Side-chain edits to a minibinder for an AraC family regulator

The target was an AraC family transcriptional regulator from Streptomycetaceae: MPSVTTIKSCRLESAGHAWDAVRVPRSVGSDAVSILGSRAGAALQYEGGMYFFIAPGSAATWKASDVPGARILGPGAHVVFPPPRRTSGPGPHWRVCPVGERLLTVTAALRAALEDAAAPRTEPIL

The starting design was a minibinder of 94 residues: NFPDLTIGVFFEDAAPSRARRIRKRVLDILRAAGVRSVDDAIDALKREFGKTVEVYELEEPGQYLLEIKIPAKNDKGEPEMVNTYILIIDKKLQ

The two are predicted to dock like this:
């Protein structure tokens, strides 16, 4: 049975020039958006997770153990951008829309939010 | 390679050797099918990859992007799916 999703006015964008992308699991990304609040730049949700965008090369010192499951996408990587007004699925859509100059999240803020969002829980939440 | 189409193959995240192998496989499929239209190319790729094919329409007329998750091996020899983007452009509409 074929499965087809048609989303109009998408663009294929190349990482590593104006931005690098940070791909994380969806739940980690959703929590990071909540932690960041008004500091969040654009957040792009897709079936496999969530992308955030940072200044190119700015995550070069990140260690894999610092944000488990995070993947930095730089030169050679590509990401599909849906239209800036697409805020719901099916398919890729913006959890936080890229309005004005707000594509990027400050790298240190994103790292801290992702570390907090990805931290293991050892106590019941009351 | 294609008289009526421009085909580009891109990746979310793939090592160069995996990218080269997948690109060759995709182009070989399209050449073997003798595709002449966007619909022919989409149909050929759906026949090969089935349910993993998603189709996006780009802003420009006659331009389409397919997202296909294609199995390959990672650096440890383990299977993984490589998120592949195939740009298909109808030359007549440019």
């Amino acid at each position: 049975m074929p499965s087809v999703t048609t989303i109009k006015s998408c663009r294929l964008e190349s990482a590593g020039h104006a931005w690098d992308a940070v791909r994380v699991p969806r739940s980690v990304g959703s929590d990071a958006v909540s932690i960041l609040g008004s500091r969040a730049g654009a957040a792009l949700q897709y079936e496999g997770g969530m992308y955030f965008f940072i200044a190119p090369g700015s995550a070069a010192t990140w260690k894999a153990s610092d944000v488990p499951g995070a993947r930095i996408l730089g030169p050679g990587a590509h990401v599909v951008f849906p239209p800036p007004r697409r805020t719901s699925g099916p398919g890729p859509h913006w959890r936080v829309c890229p309005v004005g100059e707000r594509l990027l999240t400050v790298t240190a803020a994103l790292r801290a939010a992702l570390e907090d969002a990805a931290a293991p829980r050892t106590e019941p939440i009351l | 390679n294609f008289p009526d189409l421009t085909i580009g193959v891109f990746f979310e995240d793939a090592a160069p050797s995996r990218a080269r192998r997948i690109r060759k496989r995709v182009l070989d499929i399209l050449r073997a099918a003798g595709v002449r239209s966007v619909d022919d190319a989409i149909d050929a790729l759906k026949r090969e990859f089935g349910k993993t094919v998603e189709v996006y329409e780009l802003e420009e007329p006659g331009q389409y992007l397919l997202e296909i998750k294609i199995p390959a091996k990672n650096d440890k020899g383990e299977p993984e799916m490589v998120n592949t983007y195939i740009l298909i452009i109808d030359k007549k509409l440019q």

The site lay mostly on the target's strands. The binder's second strand paired with the target backbone between T5 and C10, and its first strand with target H78. Binder F10, L65 and Y85 gathered around the hydrophobic target L12, while binder E12 and D13, in a loop, formed salt bridges with target R23 and R71.

All structures and outcomes here were computed, and none was tested experimentally. Each step was compared with the parent sequence, meaning the best design up to that point.

Step 1, E54I with E57R, was computed to be strongly unfavorable. In the second strand, E57 had rested against target K8 and made backbone hydrogen bonds to S9 and C10. Arginine bonded only to target I7, perhaps repelled by the positive K8. Binder loop position 54 also lost its faint contacts.

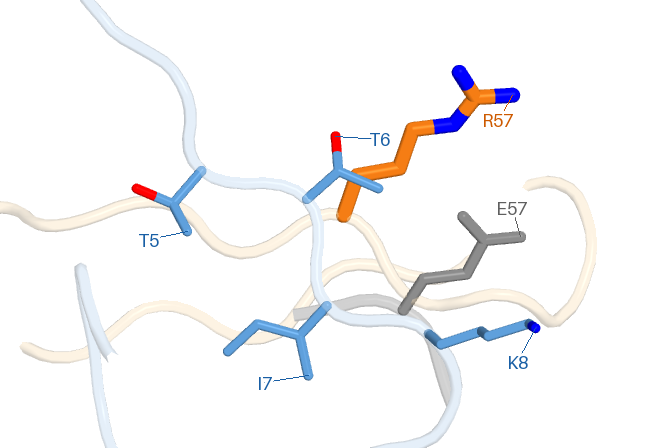
E57R near target T5 to K8, with the old side chain gray, the new one orange and target residues blue. The close-ups each come from a single predicted structure, whose polar contacts are dashed; a bond that most other predictions lack is treated as absent in the text.

Step 2, E57Y with Y85M, gave a large predicted loss. It removed the acid beside target K8 and the fourth-strand ring against target L12, H78 and V80. The binder could not be placed reliably, so its new contacts were unknown.

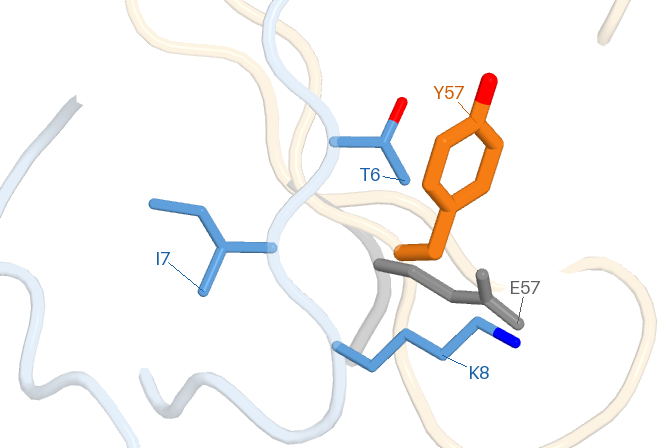
E57Y laid onto the parent's pose, beside target T6, I7 and K8.

In step 3, N1Q and G34R came out far behind in the prediction. Neither loop position touched the target consistently, before or after. Backbone bonds to target T5 and H78 disappeared elsewhere, but the edited residues' contacts did not explain why.

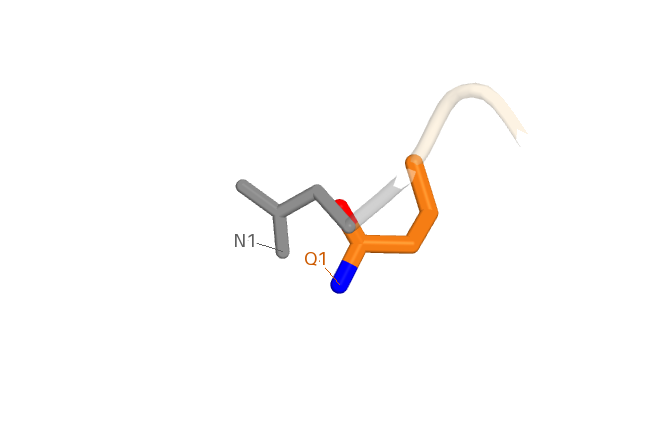
N1Q, with no target residue close enough to draw.

Step 4, L58F with L65M, was predicted to be severely damaging. These strand leucines had touched target C10 and L12, respectively. The replacements may have fitted poorly, though no dependable placement emerged to show this.

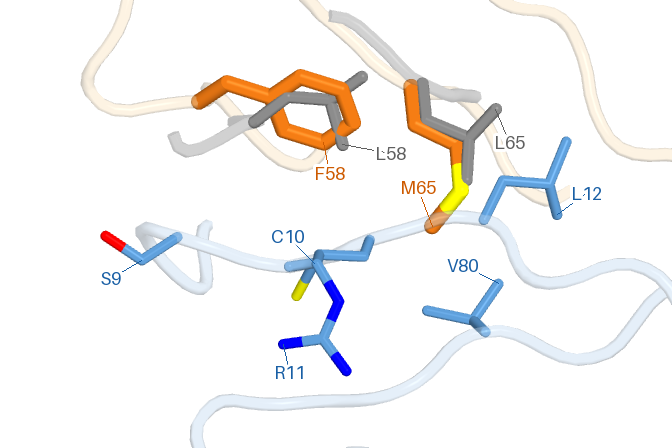
L58F and L65M laid onto the parent's pose, near target C10, L12 and V80.

With D13W and L65F in step 5, predicted affinity fell sharply. Tryptophan exchanged the salt bridge to target R71 for contact with A77. Binder F65 met target V80 instead of L12, and binder Y85 lost target L12 and H78. Lost charge and added bulk were both plausible causes.

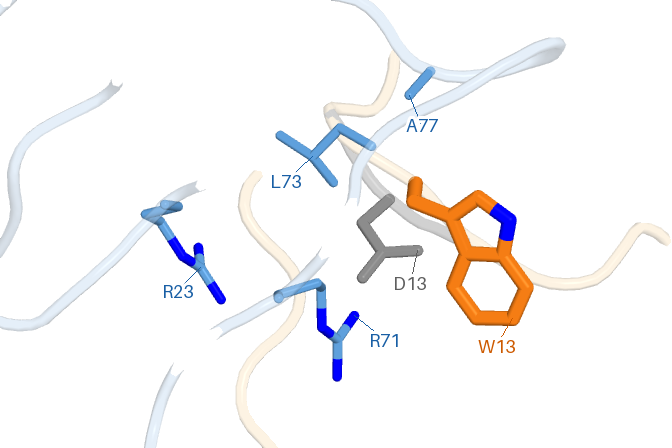
D13W among target R23, R71, L73 and A77.

Step 6, E12I with E54Q, was computed to be unfavorable. Isoleucine could make neither glutamate's salt bridge to target R23 nor its hydrogen bond to Y51, and merely grazed them. Binder Q54 bonded to the backbone of target T5, but the binder shifted and its F11 let go of target H78.

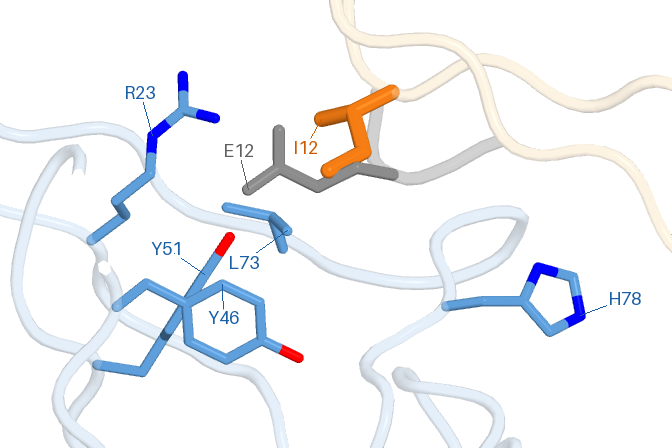
E12I beside target R23, Y51, L73 and H78.

Step 7 combined F11N and E12S, for a large predicted loss. Position 11 lost its bonds to target H78. Serine, short and uncharged, gave up target R23 and Y51 and only brushed R71. Two neighboring anchors seemed to have gone together.

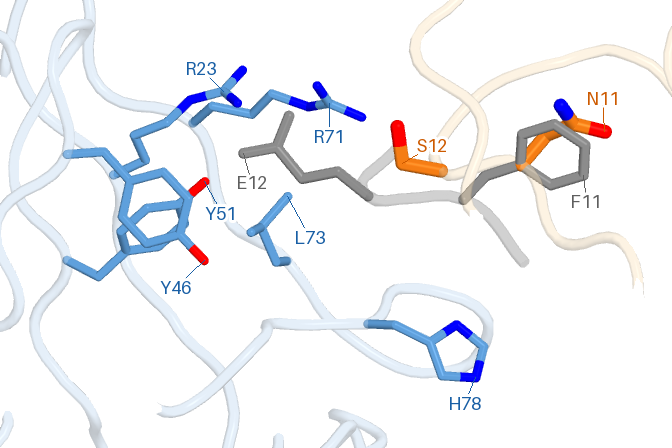
F11N and E12S near target R23, Y51, R71 and H78.

In step 8, E12W and D13E were predicted to be highly damaging. Binder E13 bridged both target arginines, R23 and R71, and W12 lay against target L73, A77 and H78. Yet binder F11 lost its bonds to H78, suggesting that the new contacts came at the expense of strand pairing.

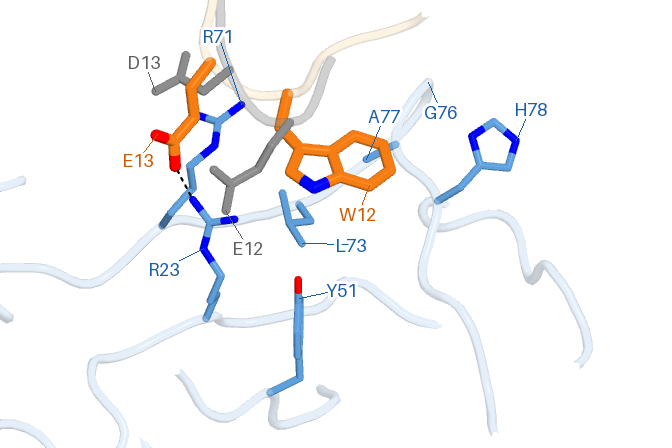
E12W and D13E near target R23, R71 and H78, with the old binder laid onto the new pose.

Step 9, R18V with E57D, came out ahead in the prediction. The shorter acid stayed against target K8, and its backbone bonded to I7 as well as S9 and C10. Binder D13 gained a salt bridge to target R23. Position 18, in the first helix, had no lasting target contact either way, but might have helped indirectly. Both edits entered the parent sequence, until then the starting design.

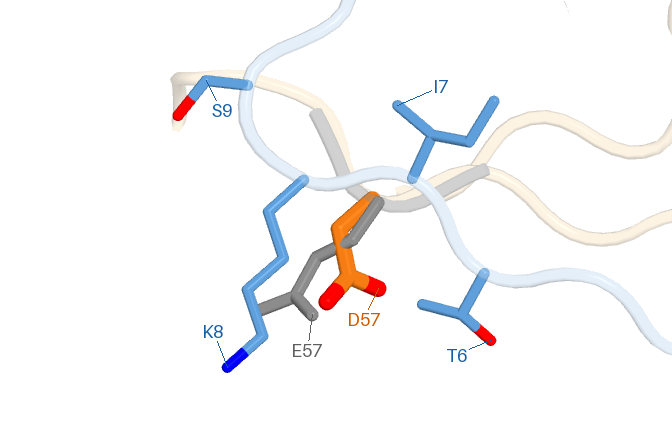
E57D alongside target T6 to S9.

In step 10, D57E and Y85F were computed to be favorable, and both were kept. The restored glutamate retained the backbone bonds and also reached target T5. Phenylalanine held tyrosine's contacts with target L12, H78 and V80, so this largely nonpolar patch seemed not to need the hydroxyl. Neither edit could be credited alone.

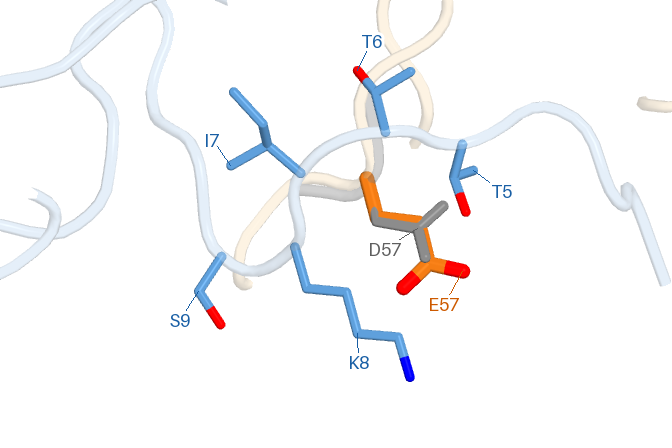
D57E alongside target T5 to S9.

Step 11, E54P with L65V, brought a predicted gain. Proline, which stiffens a loop, only grazed target T5, and the smaller valine still touched target L12. Binder V55 gained a backbone bond to T5 and L58 reached target R11, although some bonding to target H78 was lost. The second strand may have settled more snugly. Both edits joined the parent sequence.

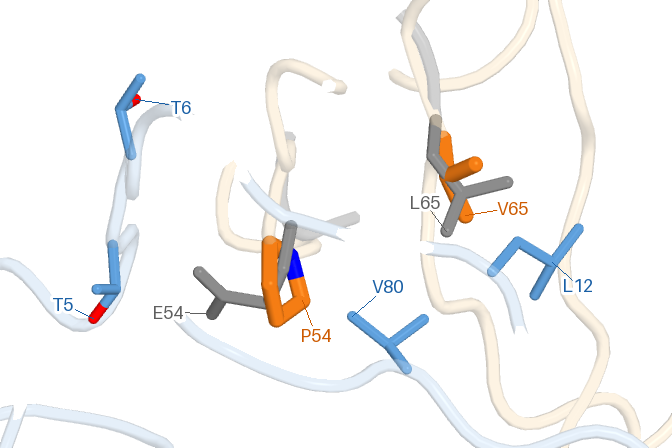
E54P and L65V with target T5, T6, L12 and V80.

Step 12, E12Y with V65W, came out far behind in the prediction. Both rings found target H78, but position 12 lost its links to target R23 and Y51. Binder F10 left target L12 and F11 lost its pairing with H78, as though the larger side chains had displaced the first strand.

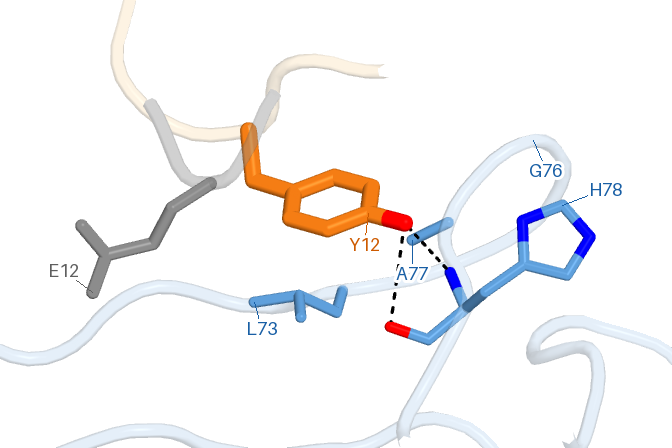
E12Y near target L73, A77 and H78, with the old binder laid onto the new pose.

In step 13, E57Q and E59D were predicted to be tolerated, with about no change. Glutamine kept the backbone bonds and the contact with target K8, suggesting that charge was dispensable there. In the following loop, binder D59 formed a salt bridge with target R11, which may have compensated. Neither edit was kept.

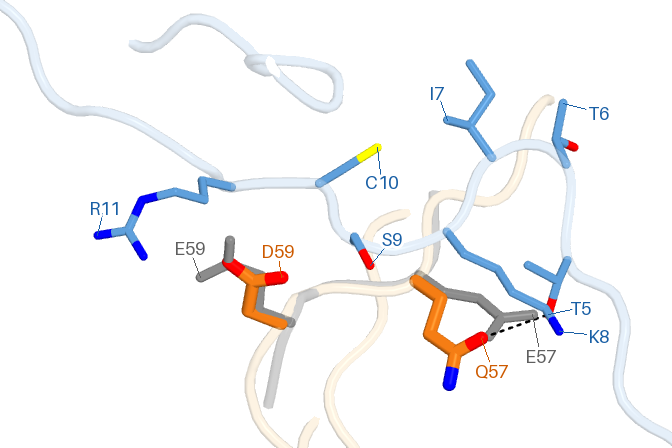
E57Q and E59D along target T5 to R11.

With F11P and F85Y in step 14, predicted affinity fell. Proline has no backbone amide hydrogen to donate, which could explain why position 11 lost its bond to target H78. Binder Y85 still touched target H78 and V80, but no longer L12 or V79.

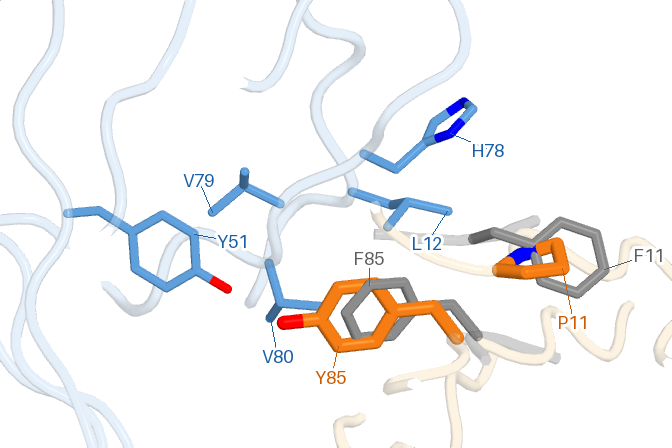
F11P and F85Y near target L12, H78, V79 and V80.

Step 15, E57G with F85M, was computed to be unfavorable. Glycine preserved the backbone bonds but had no side chain to lay against target T6 and K8. Methionine lost the ring's contacts with target L12 and V79. Thinner packing at either place could have been responsible.

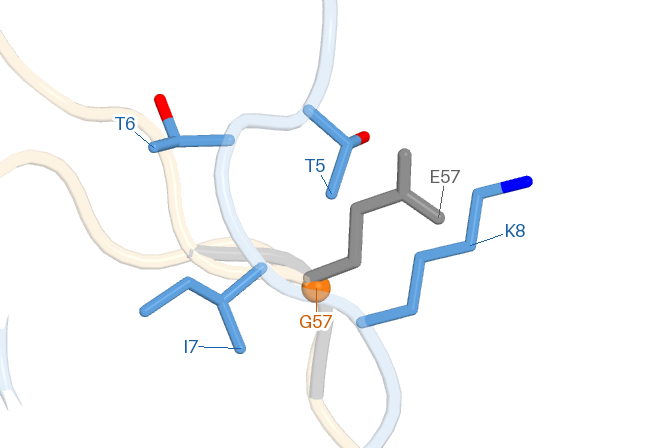
E57G beside target T5 to K8.

Step 16, E59Q with F85Y, came out about level in the prediction, and the parent sequence stood. Glutamine kept glutamate's contacts and hydrogen-bonded to target R11, while tyrosine held target L12, H78 and V80 but missed V79. That made proline the likelier cause of the loss in step 14.

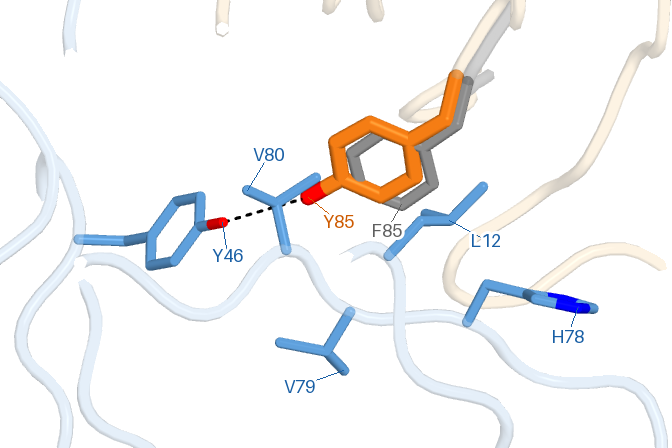
F85Y among target L12, Y46, H78, V79 and V80.

In step 17, F10Y and V65M produced a predicted loss. Tyrosine kept phenylalanine's contacts with target L12 and H78, and methionine reached target V80 as well as L12. However, binder E57 lost its backbone bond to target C10, and L58 left target R11. Extra bulk may have nudged the second strand away.

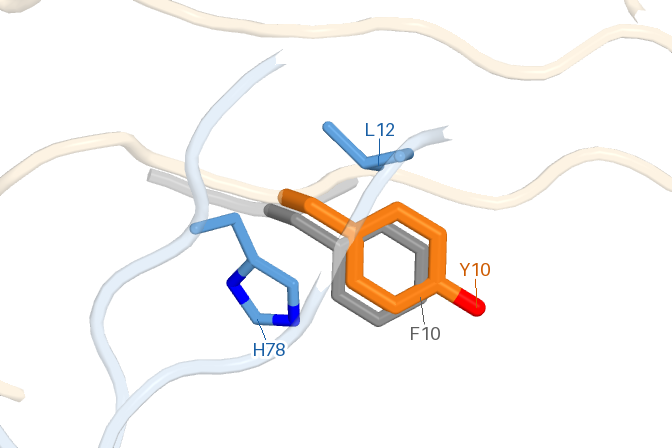
F10Y against target L12 and H78.

The best design was the one from step 11, which carried R18V, E54P, L65V and Y85F and came out far ahead of the start in the prediction: NFPDLTIGVFFEDAAPSVARRIRKRVLDILRAAGVRSVDDAIDALKREFGKTVPVYELEEPGQYVLEIKIPAKNDKGEPEMVNTFILIIDKKLQ

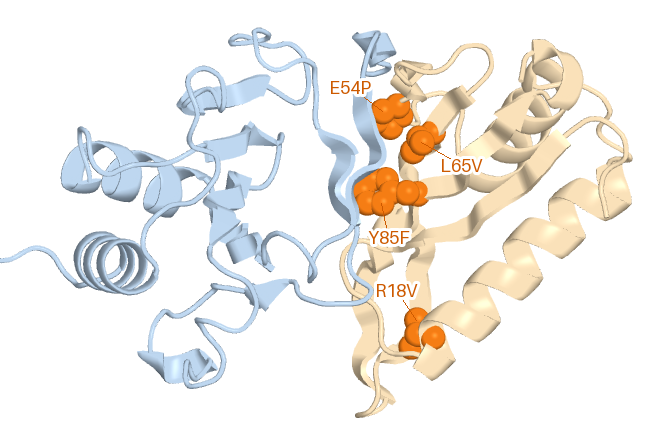
The whole final complex, with the target pale blue, the binder pale orange and side chains that differ from the start as orange spheres.

For this target, the predictions favored backbone pairing in two places: binder V55, E57 and E59 along target T5 to C10, and binder F11 against target H78. They favored acids at binder positions 12 and 13, facing target R23 and R71, while positions 57 and 59 accepted glutamate, aspartate or glutamine. Binder Y56 and L58 covered target C10. Around target L12, the preferred arrangement was binder F10, a compact V65 and an aromatic ring at 85.

Since the edits came in pairs, the things to avoid were inferences: arginine, tyrosine or glycine at binder position 57, proline or asparagine at 11, loss of the acid at 12 or 13, methionine at 85, and long or bulky side chains at 65. In these predictions, extra side-chain contacts rarely made up for disturbed backbone pairing.